A lone tryptophan sat at the binding site on the target, the molybdopterin synthase sulfur carrier subunit, in a helix beside a patch of strands and loops. A 94-residue minibinder was varied against this site one edit at a time, with each step made from and compared with the best design so far, the parent sequence. All structures and binding outcomes here were computed predictions, not assay results.

Target sequence: MAVEILYFAWVRQKVGKGAERIALPPGATDIAGLMAHLAAQSPGHAEAFAHGKQIRAAVNQEFVAPGHPVKDGDEVAFFPPVTGG

Starting binder: GKKERKAAKKKLKELDKAMKKAEKVSVKDFEKAADKVIDIMDEIVKLLGLKLLRKNLKLLRKDVKEDAKEGSSGRHMSLEGLRFMRKFIKMQLQ

Predicted structure:
């Protein structure tokens, strides 16, 4: 039904908020689908998720792959990548 | 180098202690405890030469200050950010 989204650091700066609660759209069954949905929410979301392959995602405080399922009540966090180092 | 990595691993013990304290303190004391955690992280990241992570730490400190205005939910968000950054740092030391 709903998931809690947390945004950190560079991702938070682009999105313009640190947290939001959203309803799971009918096709967003995994992290990749959720990221695509979030990217459409605003220009800031689109800019942040344009580098989506570089963003680290976590479900309930554990890093996961883009194919990891997302369930009602999950807490999903997006953290910027460590690139260049 | 190898000397910097050894020093960073020693600092990781200090980081873990600071994280445990930040997890225990009340909302009132959290911002100060979180700043100490970030200070230790910055020392480790400096030793490892990870300039991009230093920029992310600067933003994370800003996130903590903003979150301090949000009581318990702000503390939760900030603590999660600190936990993720610690995991990144530990991965760099493997």

The starting binder met the target through helices 3 and 4. Helix 3 lay against target Ala9, Trp10, Arg12 and Gln13 and the loop around Val82, while helix 4 covered target Leu6, Phe8, Phe63 and Phe79.

## Step 1: E80V

Assessed E80V in helix 4; the binder was predicted to far outperform the parent sequence. Binder Glu80 had rested against target Phe8 and Gln61 and hydrogen-bonded to Gln61, but its negative charge sat close to that of target Glu75. Valine gave up the hydrogen bond, kept the packing and also reached target Leu6. Relief of charge repulsion and a better nonpolar fit probably outweighed the lost bond. E80V was carried forward.

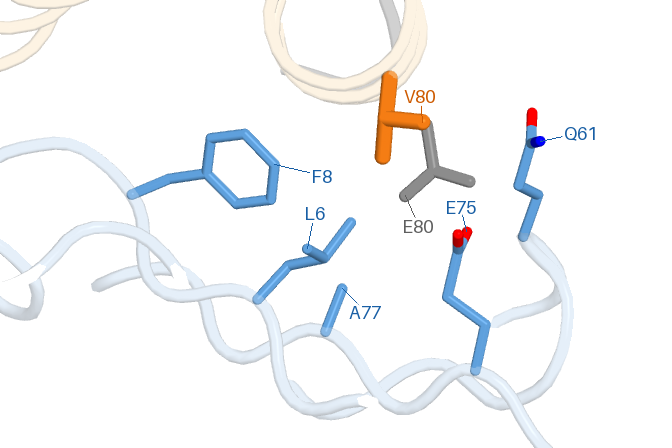
E80V with target Leu6, Phe8, Gln61 and Glu75, showing the old side chain in gray, the new one in orange and target residues in blue. Only one of the repeated predictions is pictured each time, with dashes for its possible hydrogen bonds; a bond that most other predictions lack is treated as absent in the text.

## Step 2: N56T

The N56T edit in helix 3 seemed to help predicted binding. Binder Asn56 had lain against target Ala9 and Pro80 and hydrogen-bonded to the backbone of Trp10. The shorter threonine lost that bond and only grazed Ala9 and Pro80, so the contacts did not explain the gain. N56T joined E80V in the parent sequence.

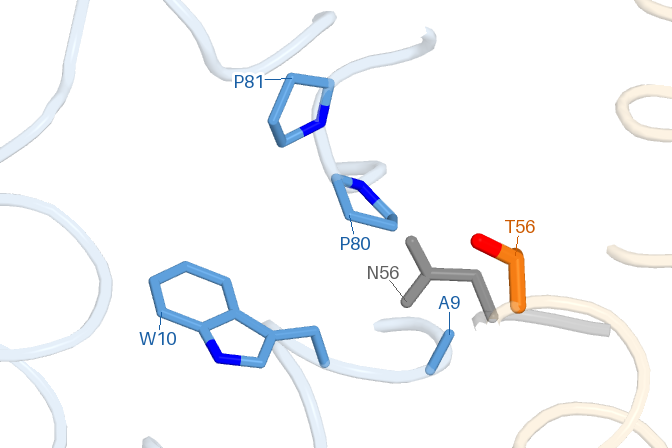
N56T beside target Ala9, Trp10, Pro80 and Pro81.

## Step 3: G81Y

The G81Y variant was predicted to engage the target far less strongly than the parent sequence did. Binder Gly81, in helix 4, had only brushed target Phe8 and Phe79. Tyrosine pressed against both and against Ala9, while binder Met77 shifted from target Leu6 to Gly18. The likely problem was space: glycine lets a helix approach a surface closely, and a bulky ring may have disturbed that seating. Gly81 stayed.

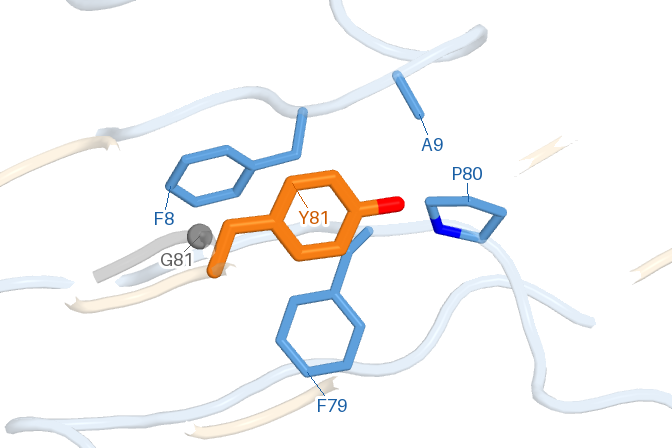
G81Y with target Phe8, Ala9, Phe79 and Pro80.

## Step 4: V80L

Assessed V80L; the modelled binder underperformed the parent sequence. Leucine kept valine's contacts with target Phe8 and Gln61 but lost Leu6. Elsewhere, binder Leu60 picked up target Ala9, and binder Met77 picked up target Phe8 and Gly18. These shifts suggested that the longer side chain nudged the interface into a less favorable arrangement. Val80 was retained.

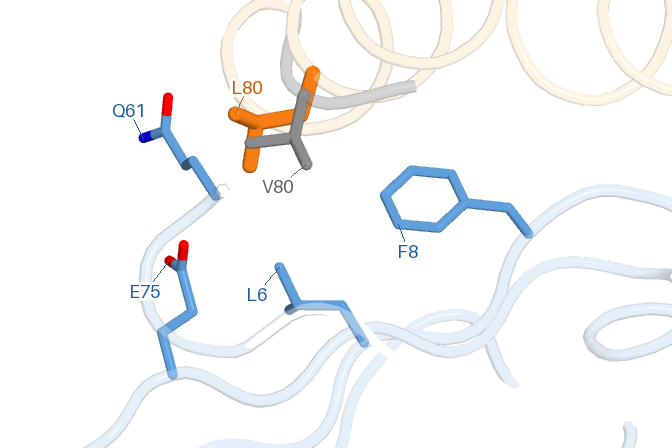
V80L among target Leu6, Phe8, Gln61 and Glu75.

## Step 5: S72A

The S72A edit seemed to do nothing appreciable to computed binding. Neither serine nor alanine at this helix 4 position held a lasting contact with the target, so removing the hydroxyl probably took nothing from the interface. The edit was not carried forward.

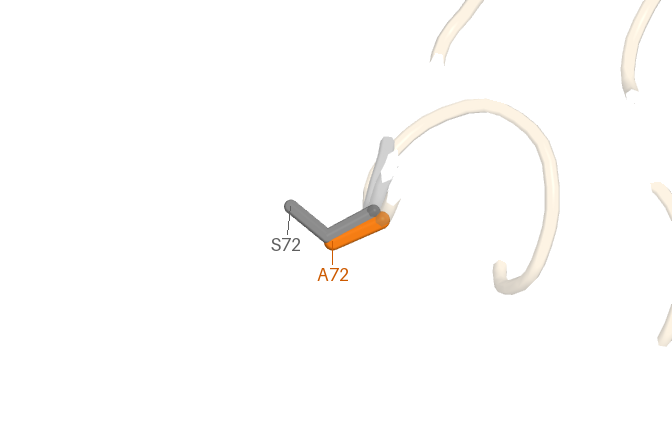
S72A, with no target residue near enough to be drawn.

## Step 6: F84Y

The F84Y variant engaged the target less strongly in the prediction than the parent sequence did. Binder Phe84, in helix 4, had nestled among target Ala58, Gln61, Phe63 and Phe79. Tyrosine kept those neighbors, added target Phe8 and Ala77, and hydrogen-bonded to the Gln61 backbone. Binder Lys87 gained a salt bridge to target Glu62, while binder His76 lost its packing against target Glu75.

The added contacts did not account for the decline. Possibly the hydroxyl crowded this largely nonpolar patch, or cost more to strip of water than its hydrogen bond repaid. The edit was dropped.

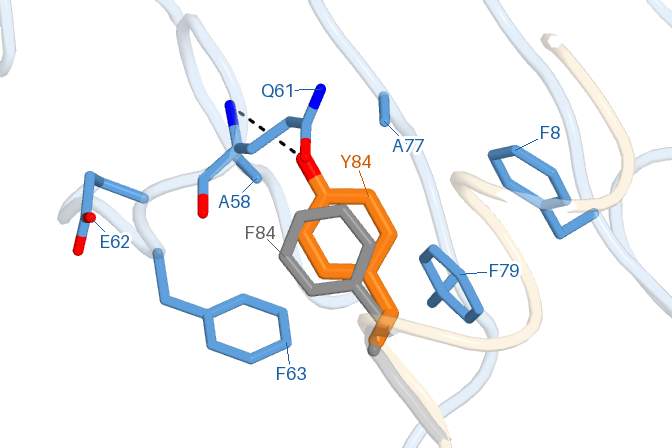
F84Y with target Phe8, Ala58, Gln61, Phe63, Ala77 and Phe79.

## Step 7: M91Q

Assessed M91Q near the end of helix 4; the binder was predicted to perform much like the parent sequence. Binder Met91 had made no consistent contact, and glutamine only skimmed target Arg56. Binder Phe84 also gained contact with target Ala77. Position 91 appeared too peripheral for this change in polarity to matter, and methionine stayed.

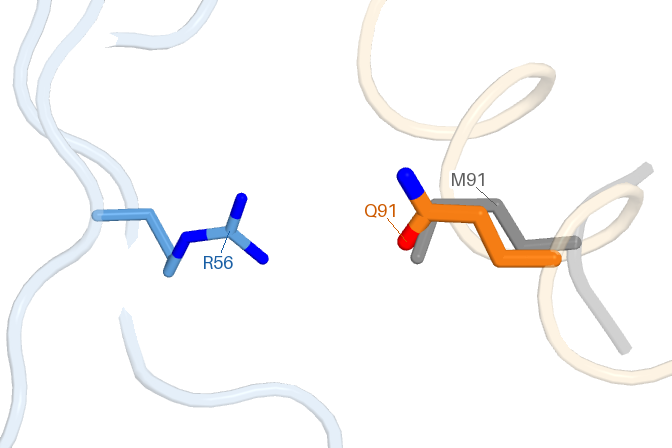
M91Q near target Arg56.

## Step 8: V80A

The V80A edit seemed to hurt predicted binding. Where binder Val80 had sat against target Leu6, Phe8 and Gln61, alanine scarcely reached Leu6 and Phe8. Binder Phe84 gained contacts with target Phe8 and Ala77, evidently without making up the difference. Alanine was probably too small to fill the space, and together with V80L this pointed to a narrow size preference. Val80 was kept.

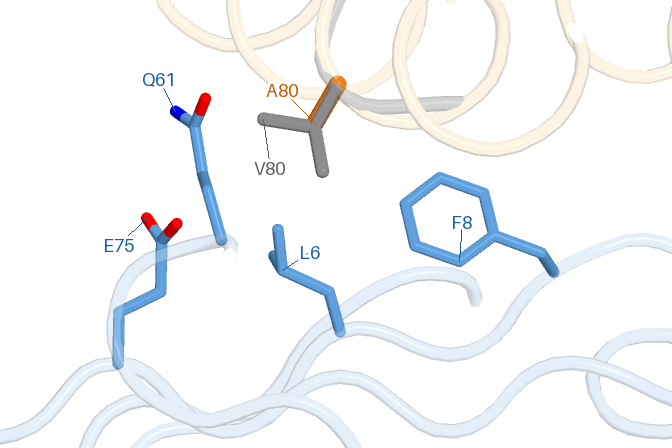
V80A beside target Leu6, Phe8, Gln61 and Glu75.

## Step 9: V80H

The V80H variant was computed to engage the target far less strongly than the parent sequence did. Histidine preserved valine's contacts with target Leu6, Phe8 and Gln61 and added a hydrogen bond to Glu75, but binder Arg83 lost its hydrogen bond to target Gln61. A larger, polar ring probably fitted poorly against the nonpolar Leu6 and Phe8. As with the original glutamate, a hydrogen bond from this position was not enough to match valine. The edit was set aside.

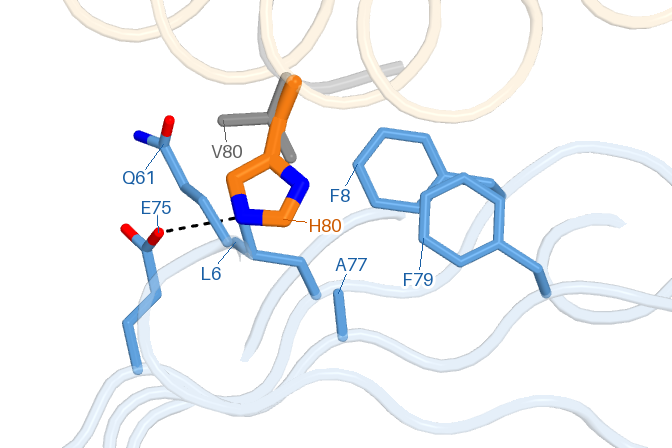
V80H with target Leu6, Phe8, Gln61, Glu75, Ala77 and Phe79.

## Step 10: L59I

Assessed L59I in helix 3; the binder was predicted to underperform the parent sequence. Leucine and isoleucine both lay against target Ala9, Trp10 and Gln13, and in the variant binder Met77 also reached target Phe8 and Gly18. The contacts offered no clear explanation. Isoleucine branches closer to the backbone, which may have suited the helix or the surface around Trp10 less well. Leu59 remained.

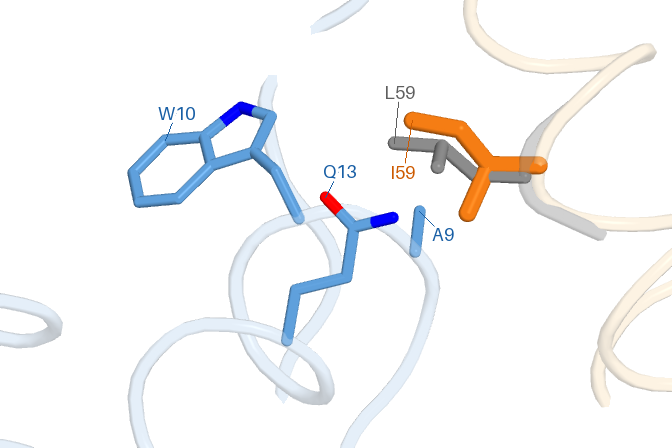
L59I against target Ala9, Trp10 and Gln13.

## Step 11: D63M

The D63M edit in helix 3 seemed to hurt modelled binding severely. Binder Asp63 had hydrogen-bonded to the backbone of target Ala9 and lain against Arg12, forming a salt bridge with it. Methionine stayed against Arg12 and reached target Phe8, but made neither polar interaction. Binder Met77 gained target Phe8 and Gly18. The extra nonpolar contact apparently could not replace a carboxylate that tied the helix to both a backbone group and a positive charge. Asp63 was kept.

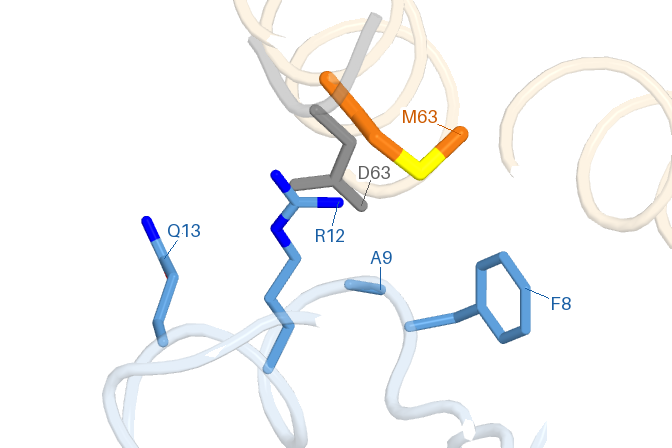
D63M with target Phe8, Ala9, Arg12 and Gln13.

## Step 12: L52V

The L52V variant was predicted to engage the target about as strongly as the parent sequence did. Binder Leu52, in helix 3, had leaned on target Val82, whereas the shorter valine made only glancing contact with Pro81 and Thr83 in the same loop. Close packing from this position therefore seemed to contribute little. The edit was not adopted.

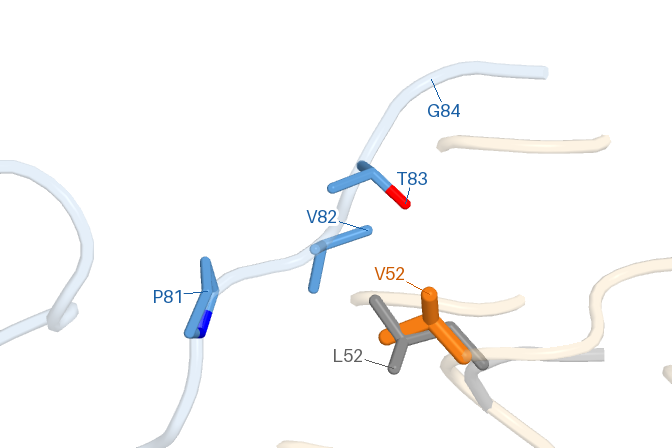
L52V beside target Pro81, Val82, Thr83 and Gly84.

## Step 13: D63T

Assessed D63T; in the prediction, the binder underperformed the parent sequence. Threonine remained against target Arg12 but lost aspartate's salt bridge and its hydrogen bond to the target Ala9 backbone. The setback was smaller than with methionine, perhaps because a short, polar side chain was better tolerated here. Asp63 again stayed.

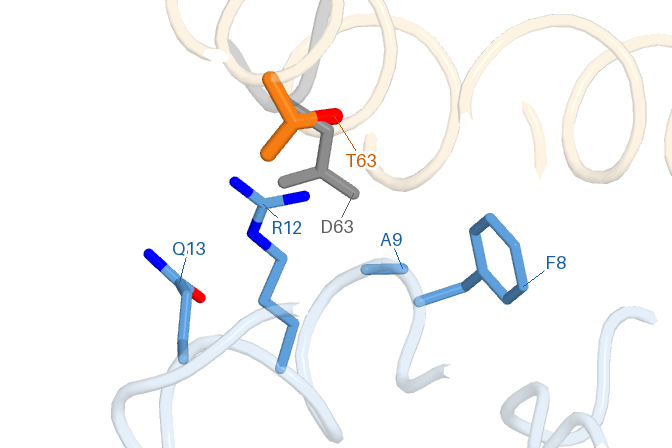
D63T near target Phe8, Ala9, Arg12 and Gln13.

## Step 14: M77Y

The M77Y edit in helix 4 seemed to leave predicted binding about where it was. Binder Met77 had rested on target Leu6. Tyrosine kept that contact, extended to target Ala19 and hydrogen-bonded to target Glu4. The additions brought no clear benefit, possibly because water could satisfy those polar groups about as well. Met77 was retained.

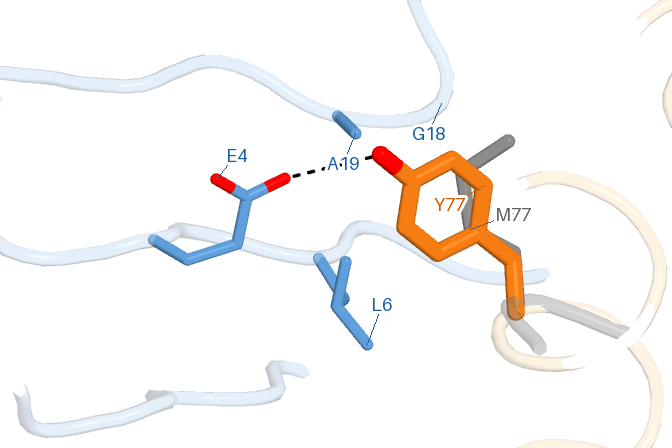
M77Y with target Glu4, Leu6, Gly18 and Ala19.

## Step 15: D63V

The D63V variant was predicted to engage the target far less strongly than the parent sequence did. It could not be placed reliably on the target, so its contacts were unknown. Valine's side chain could supply neither the salt bridge to target Arg12 nor the hydrogen bond to target Ala9 that binder Asp63 had made. It also fared worse than the similarly shaped threonine, which suggested that polarity mattered here as well as charge. The edit was discarded.

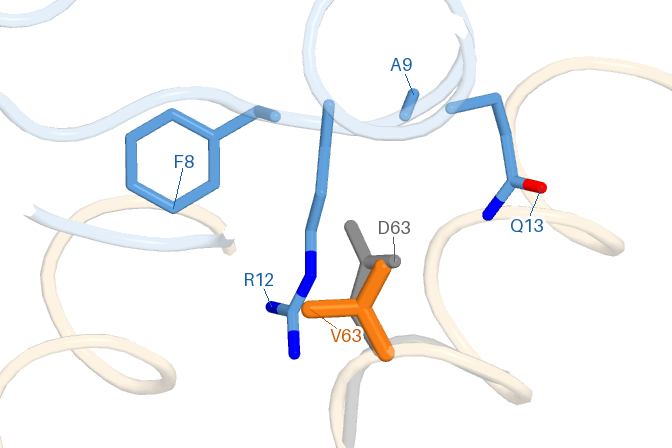
D63V laid onto the pose of the parent sequence, with target Phe8, Ala9, Arg12 and Gln13.

## Step 16: F84L

Assessed F84L; the binder was predicted to outperform the parent sequence. Leucine met the same target residues as phenylalanine had: Ala58, Gln61, Phe63 and Phe79. Binder Met85 gained contact with target Phe79, and binder Lys87 traded a hydrogen bond to the target Gln61 backbone for a salt bridge with Glu62.

That salt bridge had also appeared with F84Y, so it was unlikely to explain the gain alone. The order of leucine, then phenylalanine, then tyrosine suggested that a smaller nonpolar side chain let helix 4 settle more comfortably. F84L was carried forward.

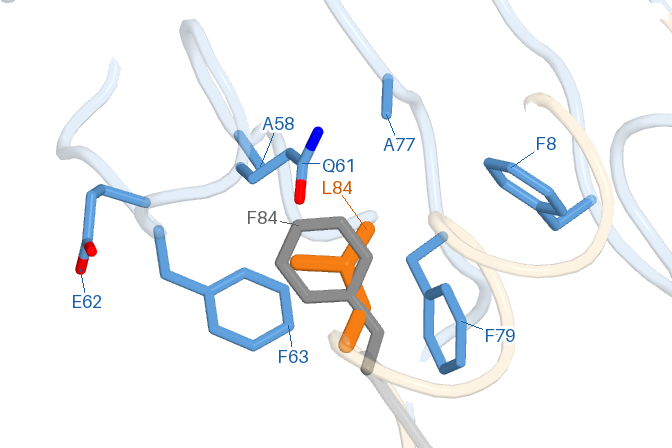
F84L among target Ala58, Gln61, Glu62, Phe63 and Phe79.

## The final design

The best design of the series combined N56T, E80V and F84L. It ranked far above the starting binder in predicted binding, and its interface was modelled with confidence.

Final binder: GKKERKAAKKKLKELDKAMKKAEKVSVKDFEKAADKVIDIMDEIVKLLGLKLLRKTLKLLRKDVKEDAKEGSSGRHMSLVGLRLMRKFIKMQLQ

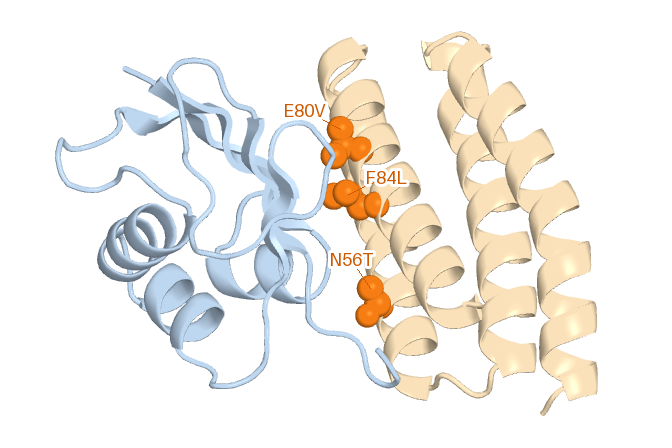
The whole final complex, with the target in pale blue, the binder in pale orange and the side chains that differ from the start as orange spheres.

## What the predictions favored

On binder helix 3, the predictions favored aspartate at position 63, where it met both the backbone of target Ala9 and the charge of Arg12. Every uncharged replacement tried fell short, the nonpolar ones most sharply. Binder Glu66 and Asp67 also formed salt bridges with that arginine, though neither was varied. Leucine was preferred to isoleucine at binder position 59, against target Ala9 and Trp10. Threonine was preferred to asparagine at position 56, for no reason visible in the contacts.

On binder helix 4, they favored nonpolar side chains of closely matched size: valine at position 80 against target Leu6, Phe8 and Gln61, and leucine at position 84 against target Ala58, Gln61, Phe63 and Phe79. Glycine did far better than tyrosine at position 81. Binder Met85 and Phe88, with Leu53 and Leu60 from helix 3, completed the modelled nonpolar face but were not tested. Binder positions 52, 72, 77 and 91 each tolerated the edit tried.

The choices to avoid in the binder were losing the carboxylate at position 63, adding a bulky ring at 81, using tyrosine at 84, and placing an acidic, polar, oversized or undersized side chain at 80. Extra contacts alone were a poor guide. Overall, the predictions favored an acidic anchor at target Arg12 beside a compact nonpolar surface fitted to the target's phenylalanines.